# Tuning a nanobody against an ascorbate-specific EIIA protein

The surface covered by this nanobody consisted of a hydrophobic loop and a neighbouring helix, bordered by polar and charged side chains. It belongs to the ascorbate-specific PTS system EIIA component of Enterococcus. All structures and changes in binding described here were computed, and none was measured.

Target sequence: MLKEQLIGQTMFVEAIDSWQEAIQMGARPLLEKGIIEESYVEAMIQNVLDNGNYIILLPKVAMPHARPEHGSNGIGMTFLHLKEPVMFPGEEPVEVLFTLSSDSPDGHLELIANLGELLSNEELYQKLFEVETEQALFDLIKE

Starting nanobody: EVQLVESGGGVVQPGGSLRLSCVASRIIRYMLIAAWYRQTPGNQRDWLATITFGGRTNYADSVKGRFTVSRDNAKNTVYLQMNSLRPEDTALYYCRDEVYEYWGQGTLVTVSS

Modelled complex:
């Protein structure tokens, strides 16, 4: 479930200066655990520069990710909530980032399915922007 | 393994229209980010359009204004509406799940003068 993948990998901040810094902050728990390398963070940023805002899944919600060969050593996910939105290219506001890593193309099938179920539930999606602690997030996604 | 299946290709005259479909297998429960590409013989696959789970779209300049990508999340299906087709749009068209990096087998579009 999402909770088990997110324990100790959630971050709640007031604001951040740039979308690049938001991606870097969201990646930090995965870097610290060796799940990704710094090259993976660079690849996530470069993907936005090269391909635009394709990682913005729904209004205000982004899912930074890159190809496994760019520096992933395993499966992982983090959650970053910004109380004040950060602007992505094209003046697109983002408040929630789910950073995703996998060491194989289908290694995170279940994580992606669980994220899709969360985001497809309108009530849960709207409440994401109100969570301010890891426990509040886990109370929300307990299902 | 085939996880994505494109359909809707065929032969059409210049100026005509076609609608392509891409259906994901049940293993891909949600296509969070999907894209269309095309390939002509001897060339690499060219990106055409991307659509996110919430419906945000981006297009390559070469098709902007003529092609429209859309999706039906209940059917786990992505569409490419192609209007004002030109002979240079002749290609094998591929659907791709951008998160899993799965490709379909392709559907052939031929625009004959």
């Amino acid at each position: 479930m999402l909770k088990e993948q997110l324990i100790g990998q959630t971050m709640f901040v007031e604001a951040i200066d740039s979308w690049q810094e938001a991606i870097q902050m969201g990646a930090r728990p995965l870097l610290e655990k060796g799940i990704i390398e710094e090259s993976y963070v660079e690849a996530m940023i470069q993907n936005v520069l090269d391909n635009g805002n394709y990682i913005i899944l729904l209004p205000k919600v982004a899912m930074p990710h890159a190809r496994p060969e760019h520096g992933s050593n395993g499966i992982g996910m983090t959650f970053l909530h910004l109380k004040e939105p950060v602007m992505f290219p094209g003046e697109e506001p983002v408040e929630v980032l789910f950073t995703l890593s996998s060491d194989s193309p289908d290694g995170h099938l279940e994580l992606i399915a669980n994220l899709g179920e969360l985001l497809s539930n309108e009530e849960l999606y709207q409440k994401l922007f109100e969570v301010e602690t890891e426990q509040a997030l886990f109370d929300l996604i307990k299902e | 393994e085939v996880q994505l299946v494109e359909s809707g290709g065929g032969v059409v005259q210049p100026g005509g229209s076609l609608r392509l479909s891409c259906v994901a297998s049940r293993i891909i429960r949600y296509m969070l980010i999907a894209a269309w590409y095309r390939q002509t013989p001897g060339n690499q696959r060219d990106w055409l359009a991307t659509i996110t789970f919430g419906g945000r779209t981006n297009y390559a300049d070469s098709v902007k204004g003529r092609f429209t990508v859309s999706r039906d999340n209940a059917k786990n299906t992505v569409y490419l509406q192609m209007n004002s087709l030109r002979p240079e749009d002749t290609a094998l068209y591929y659907c791709r799940d951008e998160v899993y990096e799965y490709w379909g087998q392709g559907t052939l579009v031929t625009v004959s003068s």

Numbering runs sequentially along each chain, without an antibody numbering scheme. Each design carried substitutions in the nanobody and was compared with the running best, initially the starting sequence.

## CDR2 and the loop around target L57

The first substitution, G54K, was predicted to be strongly deleterious. The binder's G54 had made a backbone-to-backbone hydrogen bond with the target's L57, whereas the lysine variant could not be placed reliably on the target. Glycine allows close backbone approaches and unusual angles, either of which a long side chain might have disrupted.

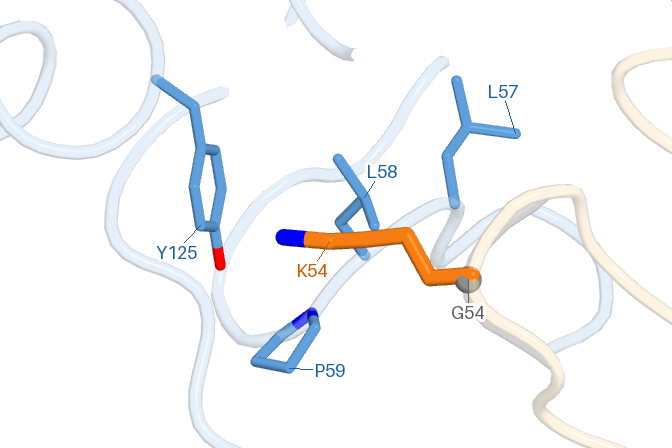
G54K laid onto the earlier design's pose near target L57, L58, P59 and Y125, with the old side chain gray, the new one orange and target residues blue. Each close-up shows one of several predicted models, with close polar atoms joined by dashes; the discussion ignores those that don't recur across predictions.

F53L came out neutral in the prediction and was not kept. Phenylalanine had rested against the target's L58, L119 and S120. The smaller leucine only grazed these, along with L57 and G116, and binder T52 lost its contact with target Y54 and its hydrogen bond to the I56 backbone. An aromatic ring therefore seemed dispensable here.

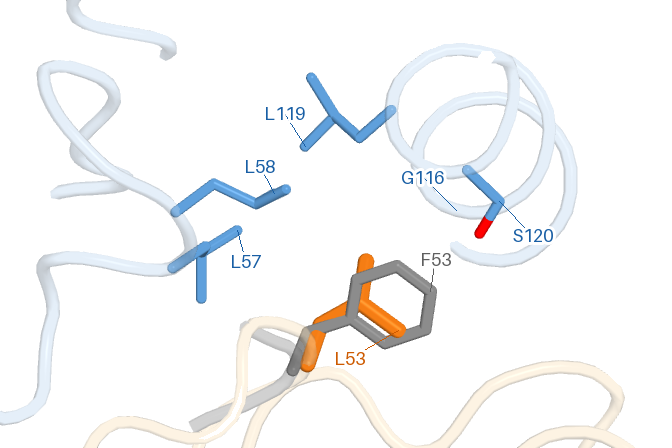
F53L beside target L57, L58, G116, L119 and S120.

T52L+G54V was predicted to be highly deleterious. The binder's T52 had lain against target Y54, I56 and L57, hydrogen bonding to the backbone of the last two, while G54 supplied its own backbone bond. The variant yielded no trustworthy pose. Leucine lacks threonine's hydroxyl and valine adds branched bulk, but this design could not separate their effects.

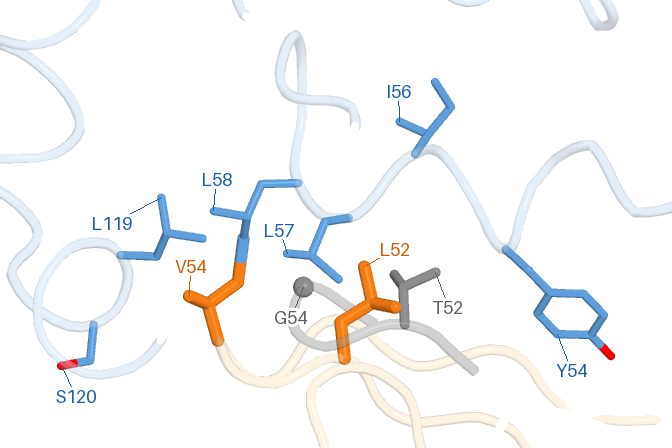
T52L+G54V with target Y54, I56, L57, L58, L119 and S120.

## CDR1 and the target helix

A strongly deleterious effect was predicted for R29W. Arginine had leaned on the target's A113, and with tryptophan the binding arrangement became uncertain. A flexible, positive side chain may suit this acidic stretch of helix better than a rigid ring system.

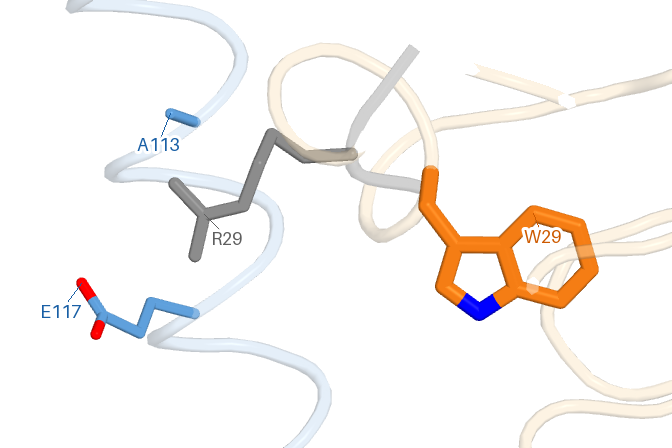
R29W near target A113 and E117.

Y30Q was predicted to be severely deleterious. Tyrosine had covered the target's A113, G116 and E117, and no dependable complex emerged with glutamine. Alanine and glycine leave a shallow spot on a helix, which a flat ring probably covers better than a flexible amide. The starting sequence remained the running best.

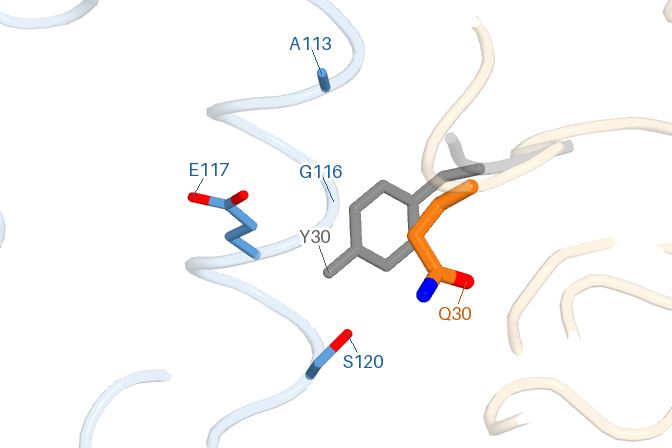
Y30Q against target A113, G116, E117 and S120.

## The hydrophobic patch between loop and helix

F53M+Y100N was predicted to be beneficial and became the running best. Methionine kept phenylalanine's contacts with target L58, L119 and S120 and also reached L57, perhaps because its unbranched chain could adapt to the surface. Binder Y100 had pressed against target H108, L109 and I112 and hydrogen bonded to the L109 backbone, whereas asparagine merely brushed these residues and P105.

Elsewhere, binder Y30 gained contact with target S120, and binder V99 formed a backbone hydrogen bond to target H108. The salt bridge between binder E101 and target R67 disappeared. Neither substitution was tried alone, so the gain belonged to the pair.

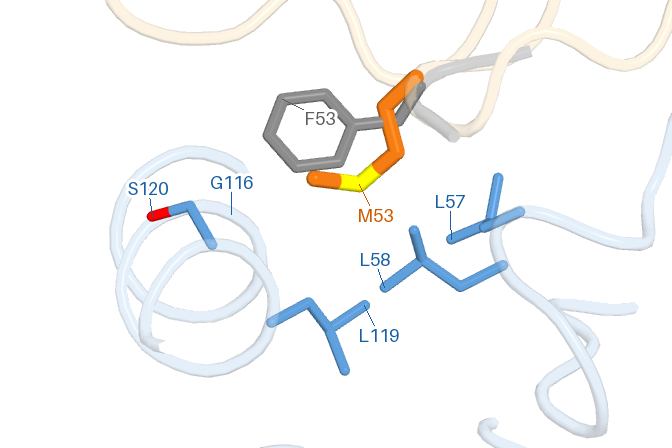
F53M among target L57, L58, G116, L119 and S120.

For Y30H, the predicted effect was neutral, and tyrosine stayed. Histidine gave up contact with the target's A113 and S120 but still lay over G116 and E117, adding a hydrogen bond to E117. That bond may have offset the smaller footprint. Set beside the glutamine result, this suggested that a ring mattered more than tyrosine itself.

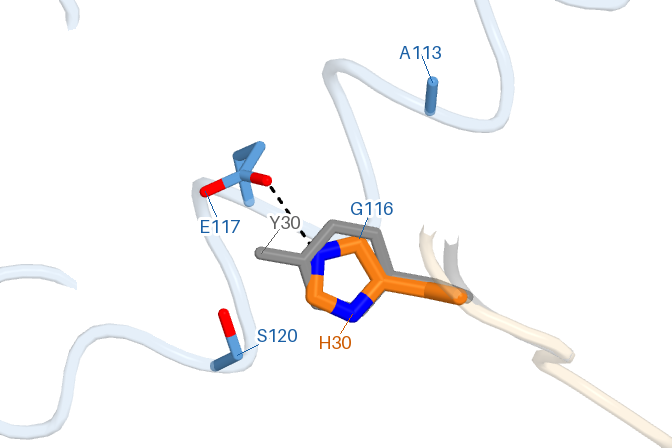
Y30H alongside target A113, G116, E117 and S120.

M53L+N100L was also predicted to be neutral and was not carried forward. At binder position 53, methionine's packing on target L57, L58, L119 and S120 gave way to glancing contacts. At position 100, leucine settled against target L109, which asparagine had only skimmed. A loss and a gain may have cancelled, or both positions may simply have been tolerant.

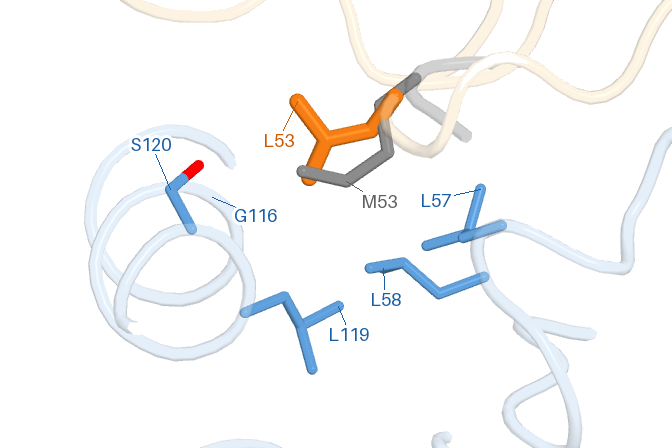
M53L next to target L57, L58, G116, L119 and S120.

G54V, made alone, was predicted to be strongly deleterious. Valine touched the target's L58, but glycine's backbone hydrogen bond to L57 was gone. Binder T52 also lost its hydrogen bond and packing with L57, and binder M53 lost contact with that same leucine. The added side chain appeared to pry CDR2 away from the target loop, at a cost that one new hydrophobic contact could not repay.

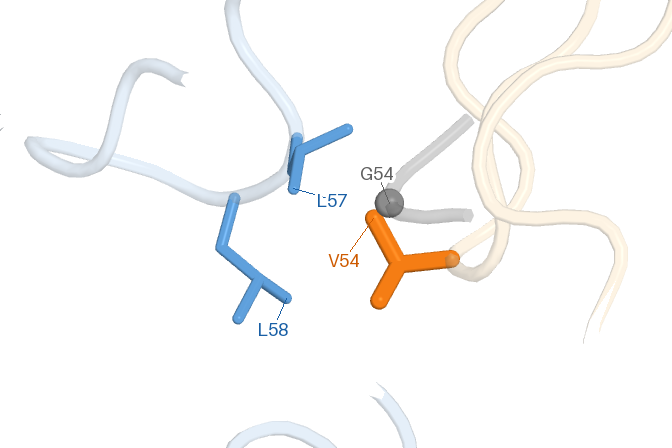
G54V at target L57 and L58.

## The polar rim and adjoining loops

The prediction for E101D was beneficial, making this design the running best. Glutamate had rested on the target's P105, while the shorter aspartate held no consistent target contact in this comparison. Binder R29 gained a salt bridge with target E110, and binder E98 packed against and hydrogen bonded to target H65, although binder Y30 lost touch with target S120. The benefit may thus have been indirect, with the shorter side chain letting nearby loops settle differently.

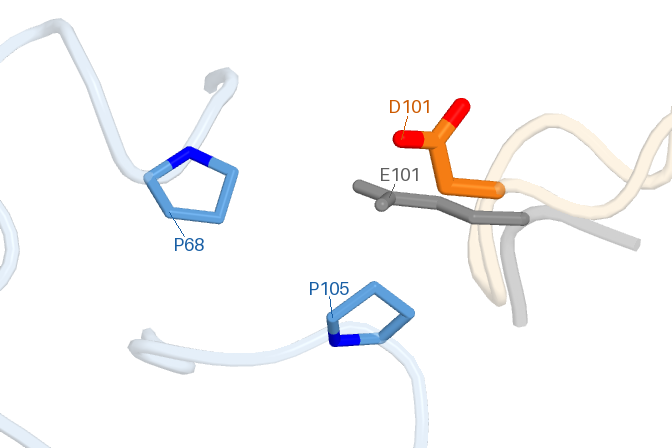
E101D near target P68 and P105.

R29F+T50I was predicted to be heavily deleterious. In the running best, binder R29 had formed salt bridges with target E110 and E117 and touched A113. Phenylalanine replaced all this with packing on L109. Isoleucine made firmer contact with target Y54 than T50 had, and binder T52 joined it there, but binder E98 lost its hold on target H65. Losing the charge pairs was a plausible cause, consistent with R29W, though T50I could have contributed.

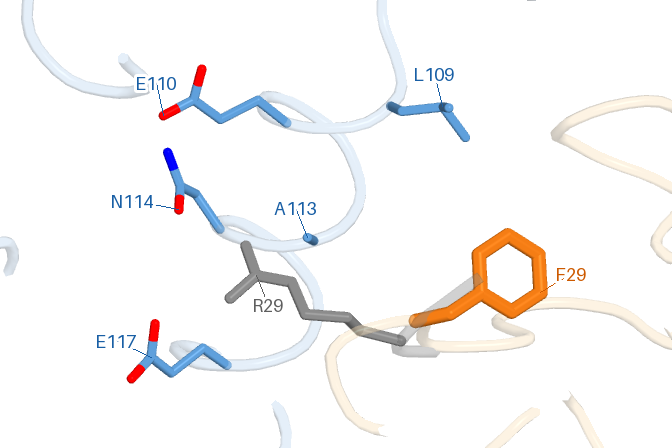
R29F beside target L109, E110, A113, N114 and E117.

G54L+E98D had a strongly deleterious predicted effect. Leucine traded glycine's backbone bond with target L57 for contact with L58. Aspartate kept glutamate's hydrogen bond to target H65 but no longer packed against it. Binder M53 came away from target L57 and L58, and binder R29 lost its salt bridge to target E110.

New contacts from binder W47, T50 and R56, to target N51, Y54 and the I56 backbone respectively, did not compensate. The pattern resembled G54V, pointing toward the loss of glycine, but the effect of E98D alone remained unknown.

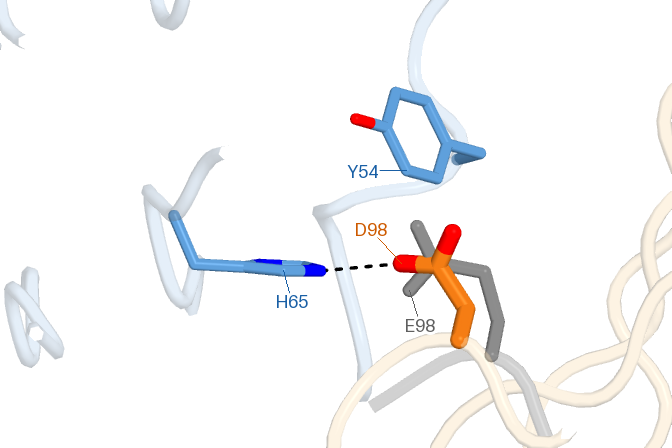
E98D with target Y54 and H65.

R96Q was predicted to be beneficial and was adopted as the running best. The binder's R96 had placed a positive charge close to the target's R67, which is also positive. Glutamine made no persistent target contact, and no other contacts changed notably. The likely gain was relief from repulsion, showing how a substitution can help without adding an interaction.

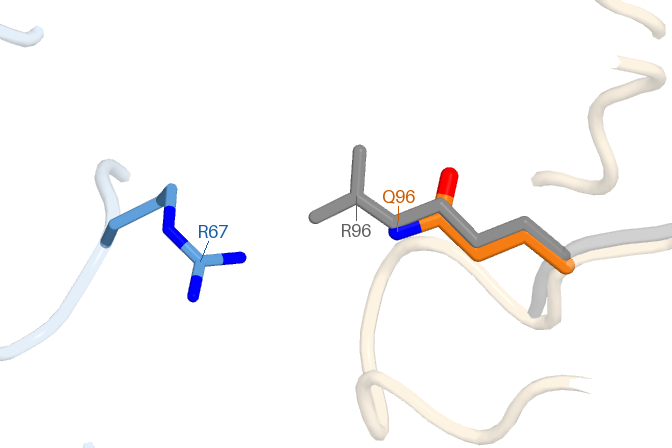
R96Q near target R67.

I33W+G54D was predicted to be strongly deleterious. Binder I33 had touched target Y54 and L57. Tryptophan extended this to I55, M63 and H65 and hydrogen bonded to the Y54 backbone. Aspartate, however, lost glycine's backbone bond to target L57 and lay against L58 instead. Binder T52 lost its bond and packing with L57, and binder R56 left target N53. The familiar disruption of CDR2 implicated G54D, leaving open whether tryptophan alone would have helped.

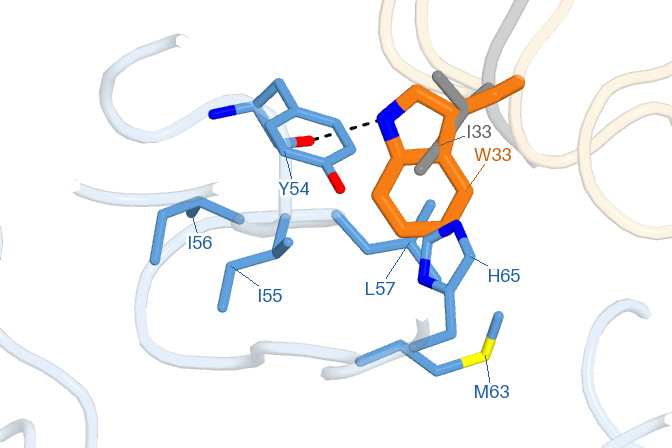
I33W among target Y54, I55, I56, L57, M63 and H65.

Y30H, made on the updated running best, was again predicted to be neutral. Histidine lost tyrosine's contact with target A113, retained G116 and E117, and hydrogen bonded to E117. The exchange appeared as even as before, and Y30 was retained.

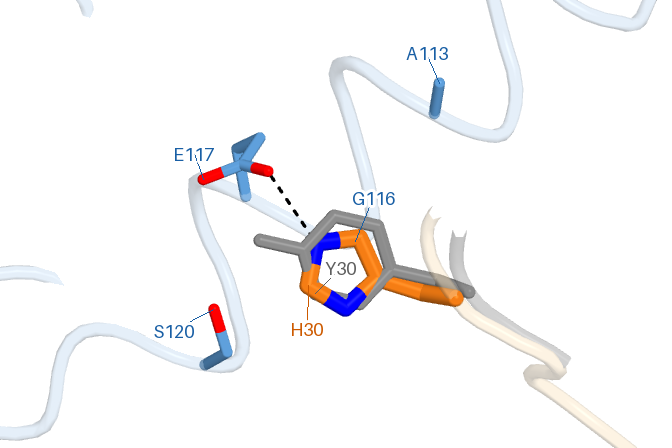
Y30H against target A113, G116, E117 and S120.

## The complete interface

The best design overall carried F53M+R96Q+E101D+Y100N. It was predicted to bind far better than the starting nanobody, with a confidently modelled interface.

Final nanobody: EVQLVESGGGVVQPGGSLRLSCVASRIIRYMLIAAWYRQTPGNQRDWLATITMGGRTNYADSVKGRFTVSRDNAKNTVYLQMNSLRPEDTALYYCQDEVNDYWGQGTLVTVSS

In the final model, binder D101 formed a salt bridge with target R67, while binder R29 only rested on target A113. These charge pairs therefore varied between models and deserve caution.

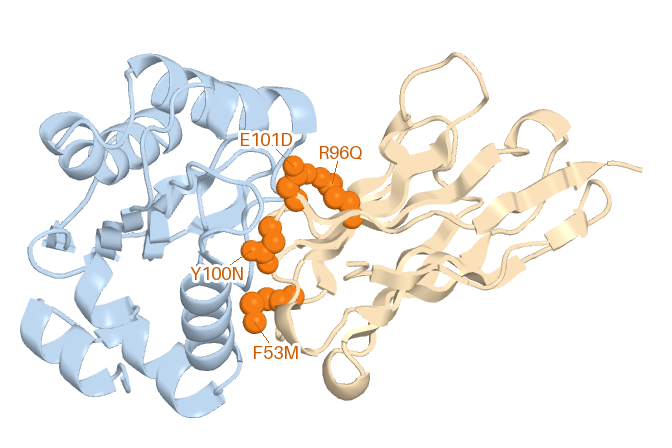
The whole final complex, with the target pale blue, the binder pale orange and side chains that differ from the start shown as orange spheres.

The predictions favored a close fit of CDR2 against target L57, with glycine at binder position 54, T52 hydrogen bonding beside it, and methionine or another hydrophobic residue at position 53. Binder I27, L32, I33 and V99 provided further nonpolar packing across target Y54, L57, M63, L109 and I112. Along the helix, the favored binder residues were arginine at position 29 and a ring, tyrosine or histidine, at position 30. Position 100 accepted asparagine or leucine.

At the rim, the models retained binder R56 against target E92 and binder E98 against target H65, and preferred uncharged glutamine at binder position 96 and the shorter acid at 101. They argued against any side chain tried at binder position 54, bulky aromatics at 29, glutamine at 30, and positive charge facing the target's R67.